# Designing a nanobody against the methyltransferase RsmD

The target was RsmD, a 16S rRNA (guanine(966)-N(2))-methyltransferase from Burkholderiaceae, and the starting design was a 120-residue nanobody.

Target sequence: MSGHPNRIRIIGGVWRSRQISVLSQEGLRPSSDRVRETLFNWLGQDLSGLKVLDAFAGSGALGFESASRDAKEVVLIEKDKKIVAQLQSQYQLLLSSPIQGNLKVMQGDGIIHMGQANTAAYHLIFLDPPFNQPALLKQAVVEAARICDDHSGGGIYIECPTTQDLLELELLMPNWACSRQMQTTQTKAALFRRTSG

Starting design: EVQLVESGGGLVQPGGSLRLSCAASGFTVSDFIMAWFRQAPGKEREFVAESEPSGSTLYGASVVGRFTMSRDDSKNTVYLQMNSLRAEDTAVYYCAALDQSYGGNGRRYWGQGTLVTVSS

A model of the two together, with the target as the first chain:
């Protein structure tokens, strides 16, 4: 989609109001300001102690926001090496204002990474795979449900096309339920939390 | 009345194979998303495999390459072929069906489960 903003503003935390430069590449779609504002209102301003995975990092907006809010560890996974280099460059610029946690950019496949991770490896997982790959989204939610433990806060966050049936995804995650959702004209977004038990 | 009845569980040695069956009644398996889940003692229910009416399949990372899900429409039955079994595959295995005909209010049905024990 052409016309994406080339910059994204960090909303809260140590890096509040700082801007991230985003590559203008085919298929790269940053979350809108409205979606990000709503998500972090759901999650809260302080992510201290949380281990965070941005499994399809792209622009890094969600992962950098989490690090700005003092998440203990943030892992950004991205396949494209040009995007990885951009993420690393933006992280170095942001470090003029130090964070309490750690952020790591890894070149790789988000599905493979999650498949190799242990249960309870992360407290908060962002899933924003390409909208034209619905099978990838289904695989991602299956792996995220196995490795995410939201007892300290967090959960599994999903961005998907407005046509995606959230009940289909919930059925793949028998111990999880949709806790919050929102929709724009082009994007459906949902936060899943573990059910009691 | 919708029913799912699993069978084929049992004791098997590591490296061995088992084939689980799930016989369905009250609906036609070819019209539903069918799935297998498992639950080990003290653990939460875990996704194993899914088969869509289109023939598309999906597997959990811990079983991909070792397990194969299939359908037999003439018997209204789905199967899970489990090869190269490991101790960590020990669990109660559940068959599940998703009825997507409710226009976004899908119904999920579960079987009672069949026990698989992988032990020497």
């Amino acid at each position: 989609m052409s016309g994406h903003p080339n910059r994204i503003r960090i909303i809260g935390g140590v890096w509040r109001s700082r801007q991230i430069s985003v590559l203008s590449q085919e298929g790269l779609r940053p979350s809108s300001d409205r979606v990000r504002e709503t998500l972090f209102n759901w999650l809260g301003q302080d992510l201290s102690g949380l281990k965070v995975l941005d499994a399809f990092a792209g622009s890094g907006a969600l992962g950098f926001e989490s690090a700005s809010r003092d998440a203990k560890e943030v892992v950004l996974i991205e396949k494209d090496k040009k995007i990885v280099a951009q993420l690393q460059s933006q992280y170095q610029l942001l470090l003029s204002s130090p964070i309490q946690g750690n952020l790591k950019v890894m070149q790789g496949d988000g599905i493979i990474h999650m498949g190799q991770a242990n249960t309870a490896a992360y407290h908060l997982i962002f899933l924003d795979p390409p909208f034209n790959q619905p099978a990838l989204l289904k695989q991602a939610v299956v792996e995220a449900a196995r490795i995410c433990d939201d007892h300290s806060g967090g959960g599994i966050y999903i961005e998907c096309p407005t046509t995606q049936d959230l009940l289909e995804l919930e059925l793949l995650m028998p111990n999880w339920a949709c806790s919050r959702q929102m929709q724009t004209t082009q994007t459906k977004a949902a936060l899943f939390r573990r059910t009691s038990g | 009345e919708v029913q799912l009845v699993e069978s084929g569980g049992g004791l098997v040695q590591p490296g061995g194979s088992l084939r689980l069956s799930c016989a369905a009644s009250g609906f036609t398996v070819s019209d539903f998303i069918m799935a297998w889940f498992r639950q080990a003692p003290g653990k939460e229910r875990e996704f194993v495999a899914e088969s869509e009416p289109s023939g598309s399949t999906l597997y959990g990372a811990s079983v991909v390459g070792r397990f194969t899900m299939s359908r037999d429409d003439s018997k209204n039955t789905v199967y899970l072929q489990m090869n190269s079994l490991r101790a960590e595959d020990t669990a109660v295995y559940y068959c599940a069906a998703l009825d997507q005909s409710y226009g976004g209010n899908g119904r999920r049905y579960w079987g009672q489960g069949t026990l698989v024990t992988v032990s020497s």

At the outset, the nanobody had no reliably predicted position on the target. All structures here, and all gains, losses and ties, were computed rather than measured. Residues are numbered sequentially along each chain, not by an antibody scheme, and each trial was built on and compared with the best design so far.

## Trial 1: L58I

The L58I variant was predicted to be less able to bind the target. Isoleucine kept the binder's CDR2 position 58 hydrophobic but moved the branch closer to the backbone. Neither version could be placed with confidence, so contacts could not explain the loss. Leu58 stayed.

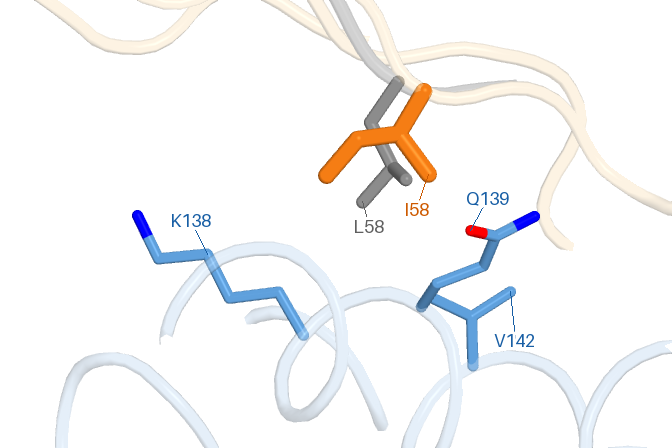
L58I near the target's Lys138, Gln139 and Val142, with the old side chain gray, the new one orange and target residues blue. In every panel, a dashed line is a polar contact in that particular model; a bond that most other predictions lack is treated as absent in the text.

## Trial 2: R108K

R108K was computed to be strongly favorable. The nanobody now took up a defined position, with its CDR3 residue Lys108 forming a salt bridge to the target's Glu170. Arginine is also positive, so charge alone could not account for the gain; perhaps its bulkier tip fitted poorly. This became the best design so far.

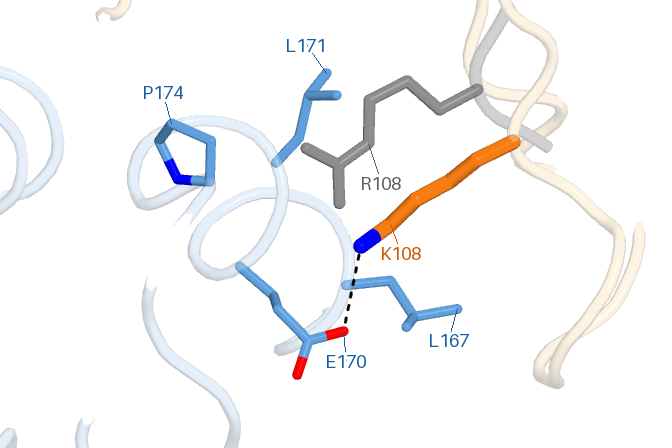
R108K with the target's Leu167, Glu170, Leu171 and Pro174.

## Trial 3: G104L

My read of the prediction for G104L was a probable loss in affinity. Gly104, in the binder's CDR3, only grazed the target's Leu167, and leucine did no more. The larger side chain may have cost the loop flexibility without adding useful packing. Glycine was retained.

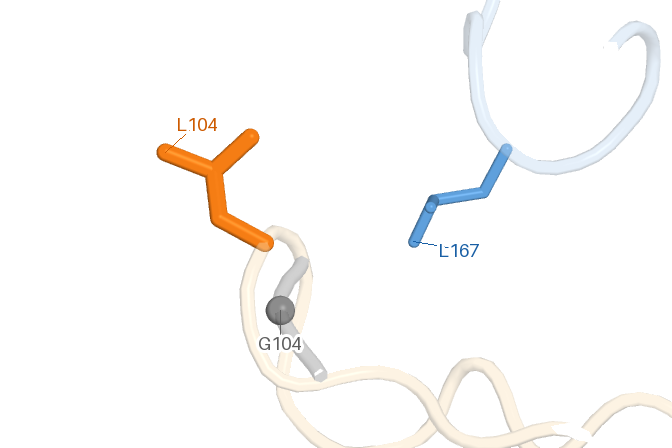
G104L beside the target's Leu167.

## Trial 4: A35L+E50A+R107Y

The A35L+E50A+R107Y variant was expected to bind far less well. Beforehand, the binder's Glu50 in CDR2 had formed a salt bridge with the target's Lys138 and rested against Leu172. The binder's Ala35 in CDR1 had brushed the target's Leu171, while Arg107 in CDR3 had made no lasting contact.

The variant had no dependable placement. Losing the salt bridge and crowding position 35 were both plausible causes, but this trial could not separate the changes, and all were dropped.

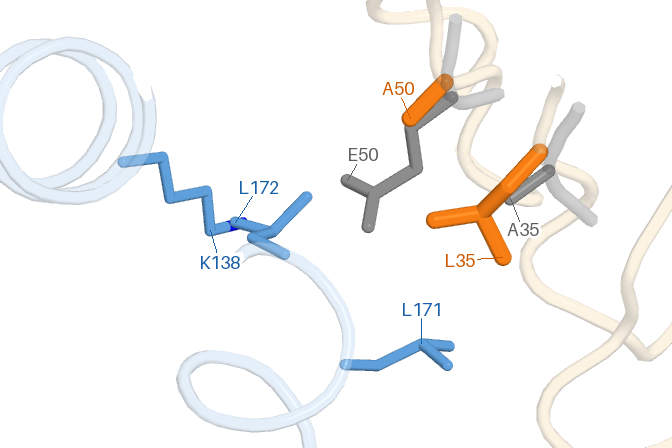
E50A and A35L with the target's Lys138, Leu171 and Leu172.

## Trial 5: D31R+Q100R+G103D

For modelled binding, D31R+Q100R+G103D was favorable. In CDR3, Gln100 had hydrogen-bonded to the target's Glu168; Arg100 lay against that residue and formed a salt bridge with it. Position 31 in CDR1 had no persistent contact before or after, and Asp103 lost the light touch that glycine had made on the target's Leu167. Elsewhere, the binder's Leu58 gained packing against the target's Val142.

Pairing arginine with an acidic residue was an appealing explanation, but no variant isolated it. All three changes were carried into the new best design so far.

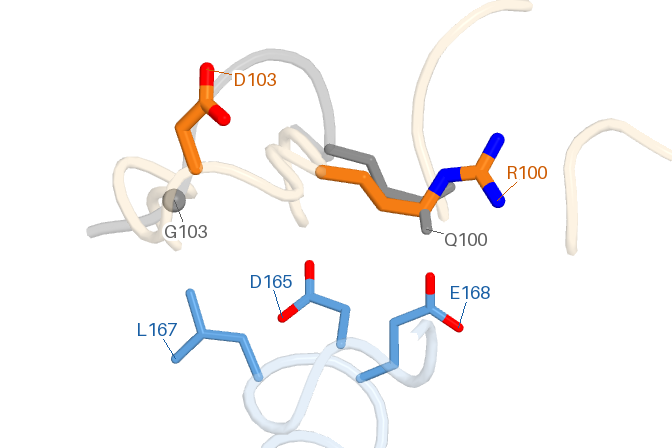
Q100R and G103D with the target's Asp165, Leu167 and Glu168.

## Trial 6: S101P

For S101P, the prediction pointed to a loss in affinity. The binder's Ser101 in CDR3 had just reached the target's Asp165, whereas proline held no contact. The packing of the binder's Leu58 on the target's Val142 also disappeared. Proline restricts the backbone, so it may have altered the loop and the way the nanobody sat. Serine stayed.

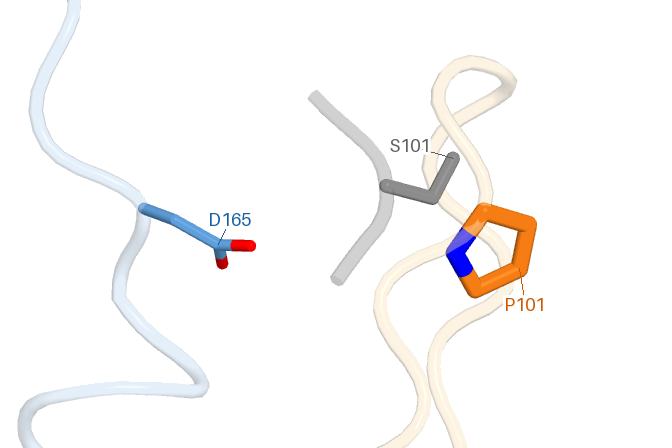
S101P near the target's Asp165.

## Trial 7: I33L+E52T+L98N

The I33L+E52T+L98N variant was predicted to be much less able to bind. All three binder residues had been at the interface. Ile33 in CDR1 had leaned on the target's Glu168, and Leu98 in CDR3 on Leu167, Glu168 and Leu171. Glu52 in CDR2 had formed a salt bridge with the target's Lys138, though it lay close to the like-charged Glu168.

Afterward, the nanobody's position was uncertain. Removing a charge pair while putting polar asparagine against leucines could explain this, but no single change could be blamed. None was kept.

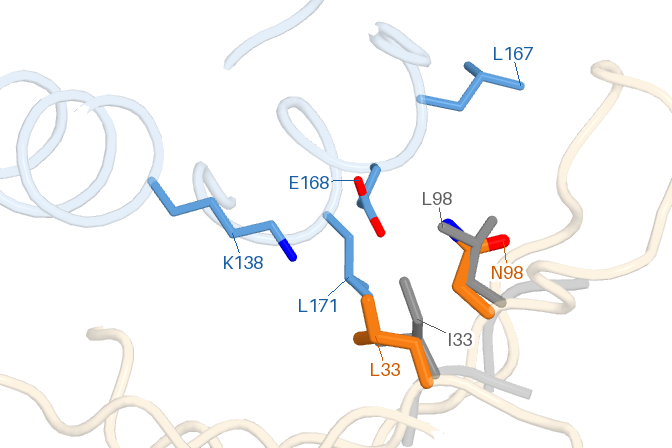
L98N and I33L with the target's Lys138, Leu167, Glu168 and Leu171.

## Trial 8: I33T

I33T was strongly unfavorable in the calculations. The binder's Ile33 had packed against the target's Glu168, while the smaller, more polar threonine only skimmed Leu171. The binder's Leu58 also lost the target's Val142, and a new backbone hydrogen bond from the binder's Ala61 to the target's Glu143 did not compensate.

A glutamate has a nonpolar stem as well as a charged tip, and isoleucine probably covered that stem better. Ile33 was retained.

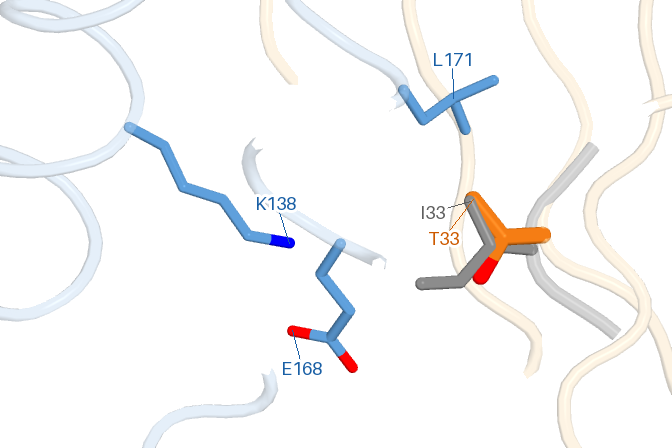
I33T with the target's Lys138, Glu168 and Leu171.

## Trial 9: Y102D

I read Y102D as making probably no real difference to predicted affinity. Neither tyrosine nor aspartate at this binder CDR3 position kept in contact with the target, which likely explains why such different chemistry was tolerated. The best design so far kept Tyr102.

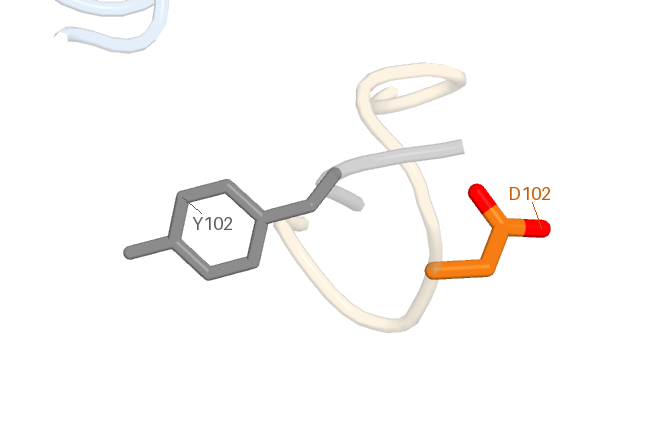
Y102D, with the old binder laid onto the new pose and no target residue close enough to draw.

## Trial 10: K108E

The K108E variant was expected to be a far poorer binder. In the best design so far, the binder's Lys108 both paired with the target's Glu170 and lay against Leu171. Glutamate preserved the packing but lost the salt bridge, and its negative charge was probably repelled by Glu170. As with I33T, the Ala61 hydrogen bond appeared and Leu58 came away from the target's Val142. The change was discarded.

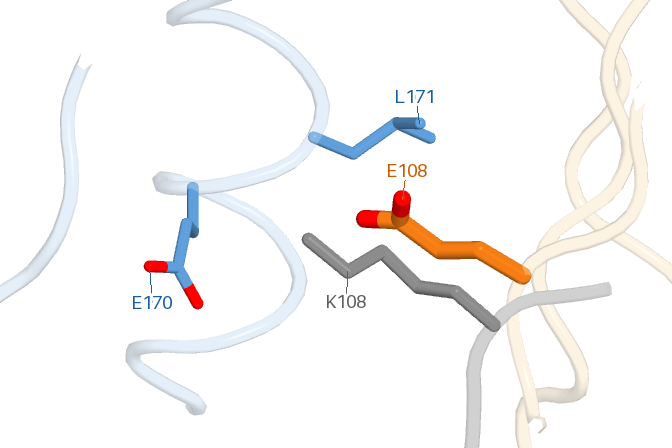
K108E with the target's Glu170 and Leu171.

## Trial 11: L58Y

The modelled effect of L58Y was very unfavorable. The binder's Leu58 had nestled among the target's Lys138, Gln139, Val142 and Leu172, bridging two helical stretches. With tyrosine, no convincing binding arrangement emerged. Its long, rigid ring may not have fitted there, and the earlier loss with isoleucine also suggested that shape mattered. Leu58 remained.

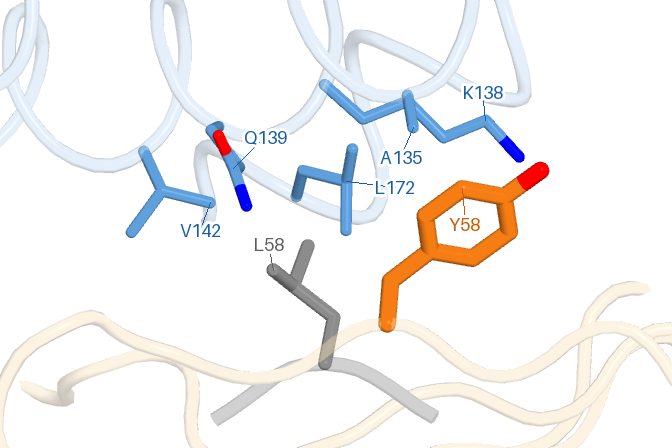
L58Y with the target's Ala135, Lys138, Gln139, Val142 and Leu172.

## Trial 12: A35L+L98D+S101D

My reading of A35L+L98D+S101D was a large predicted loss in affinity. The variant could not be positioned reliably. In the binder, it enlarged Ala35 next to the target's Leu171 and replaced Leu98, which had lain against Leu167, Glu168 and Leu171, with a charged residue. It also put an acid at position 101, near the target's Asp165.

Crowding, lost hydrophobic packing and charge repulsion could each have contributed. The whole set was rejected.

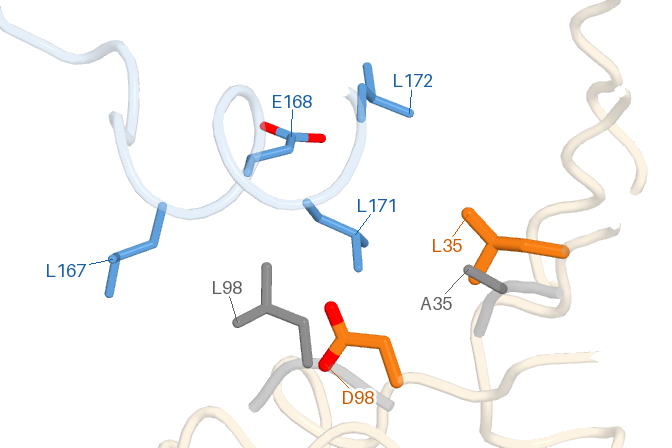
L98D and A35L with the target's Leu167, Glu168, Leu171 and Leu172.

## Trial 13: L98Y

The L98Y variant was computed to be less able to bind the target. The binder's Tyr98 kept leucine's packing partners on the target, Leu167, Glu168 and Leu171, and added a hydrogen bond to Asp165. The contacts therefore did not explain the loss, and they showed that an extra hydrogen bond need not improve a design. Leu98 stayed.

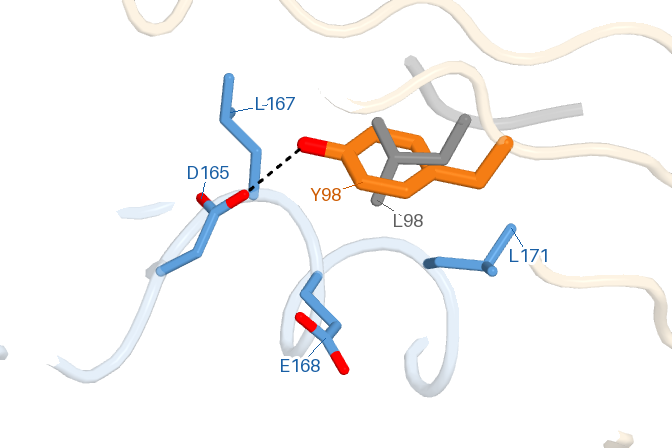
L98Y with the target's Asp165, Leu167, Glu168 and Leu171.

## Trial 14: E50G

E50G came out as strongly unfavorable for predicted binding. Glycine removed both the binder's salt bridge to the target's Lys138 and its packing on Leu172, and the nanobody shifted. The binder's Ile33, Phe37 and Arg45 lost their packing on the target's Glu168, Leu171 and Pro174, respectively, although the Ala61 hydrogen bond to Glu143 appeared again.

Such widespread effects suggested that Glu50 helped hold the whole interface in place, consistent with the loss in the trial containing E50A. Glutamate was kept.

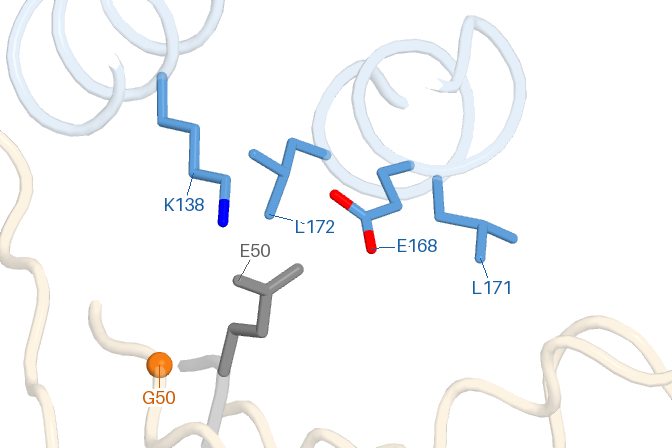
E50G with the target's Lys138, Glu168, Leu171 and Leu172.

## Trial 15: L58K+S101N+Y102N

I took the prediction for L58K+S101N+Y102N as a steep loss in affinity. The nanobody again lacked a trustworthy placement. In the binder's CDR3, Ser101 had made only marginal contact and Tyr102 nothing lasting. L58K, however, put a positive charge where leucine had met the target's Lys138, Gln139, Val142 and Leu172. That made it the likeliest cause, though it was not tested alone. None of the changes was retained.

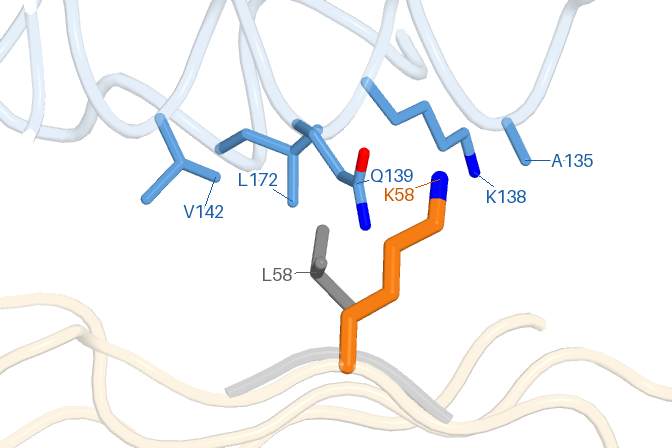
L58K, with the variant laid onto the earlier design's pose, near the target's Ala135, Lys138, Gln139, Val142 and Leu172.

## Trial 16: K108L

The K108L variant was predicted to be better able to bind the target. The binder's Leu108 gave up the salt bridge to the target's Glu170 but still packed against Leu171, and the binder's framework residue Phe47 gained contact with the target's Pro174.

The salt bridge was thus dispensable. Taken together, the variants suggested that position 108 preferred a compact hydrophobic side chain, accepted lysine more readily than bulky arginine, and suffered from a negative charge. The change was kept.

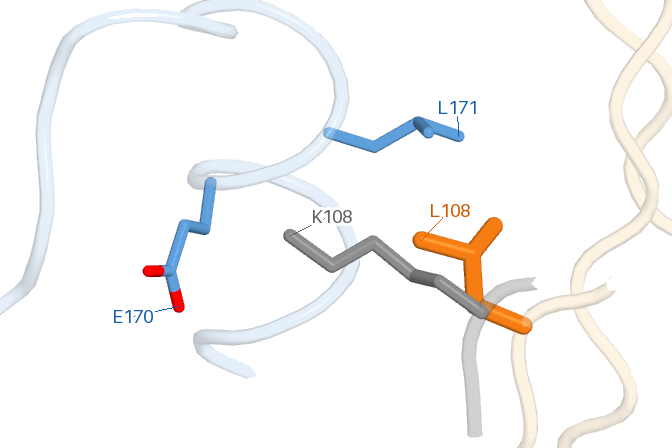
K108L with the target's Glu170 and Leu171.

## What this target wants from a binder

The overall best design came from trial 16 and differed from the start by D31R+Q100R+G103D+R108L. Its predicted binding was far better than the start's, and its interface was modelled with confidence.

Final design: EVQLVESGGGLVQPGGSLRLSCAASGFTVSRFIMAWFRQAPGKEREFVAESEPSGSTLYGASVVGRFTMSRDDSKNTVYLQMNSLRAEDTAVYYCAALDRSYDGNGRLYWGQGTLVTVSS

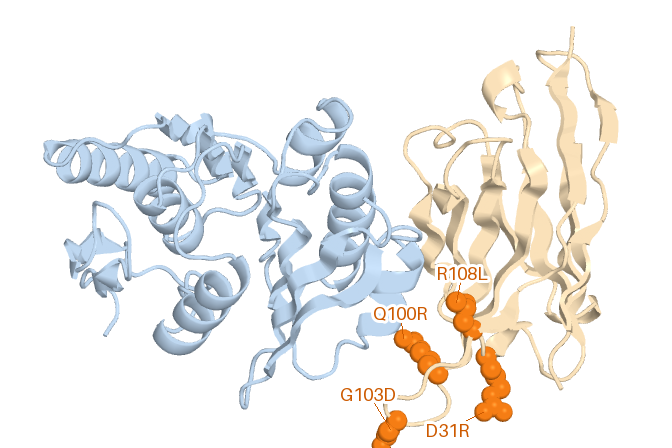
The whole final complex, with the target pale blue, the binder pale orange and side chains that differ from the start as orange spheres.

The predictions favored hydrophobic cover for the target's helical surface around Val142, Leu167, Leu171 and Leu172. Leucine was the preferred residue among those tried at binder positions 58, 98 and 108, and Ile33 outperformed threonine against the target's Glu168. The binder's framework took part too, though it was never varied: Phe37 met the target's Leu171 and Pro174, and Phe47 met Val142, Leu172 and Pro174.

Around this patch, the models favored complementary charges. The binder's Glu50 and Glu52 paired with the target's Lys138, Arg100 with Glu168, and Glu44 with Arg194. Of these, only Glu50 was tested alone. The binder's Arg45 added a backbone hydrogen bond to the target's Asn175.

The predictions argued against stripping the side chain from binder position 50, or placing tyrosine at 58 or 98, an acid at 108, proline at 101 or leucine at 104. Polar or charged replacements at 58 and 98 also fared badly, though only in combinations. Overall, they favored a well-fitted nonpolar surface with an acidic anchor facing the target's Lys138.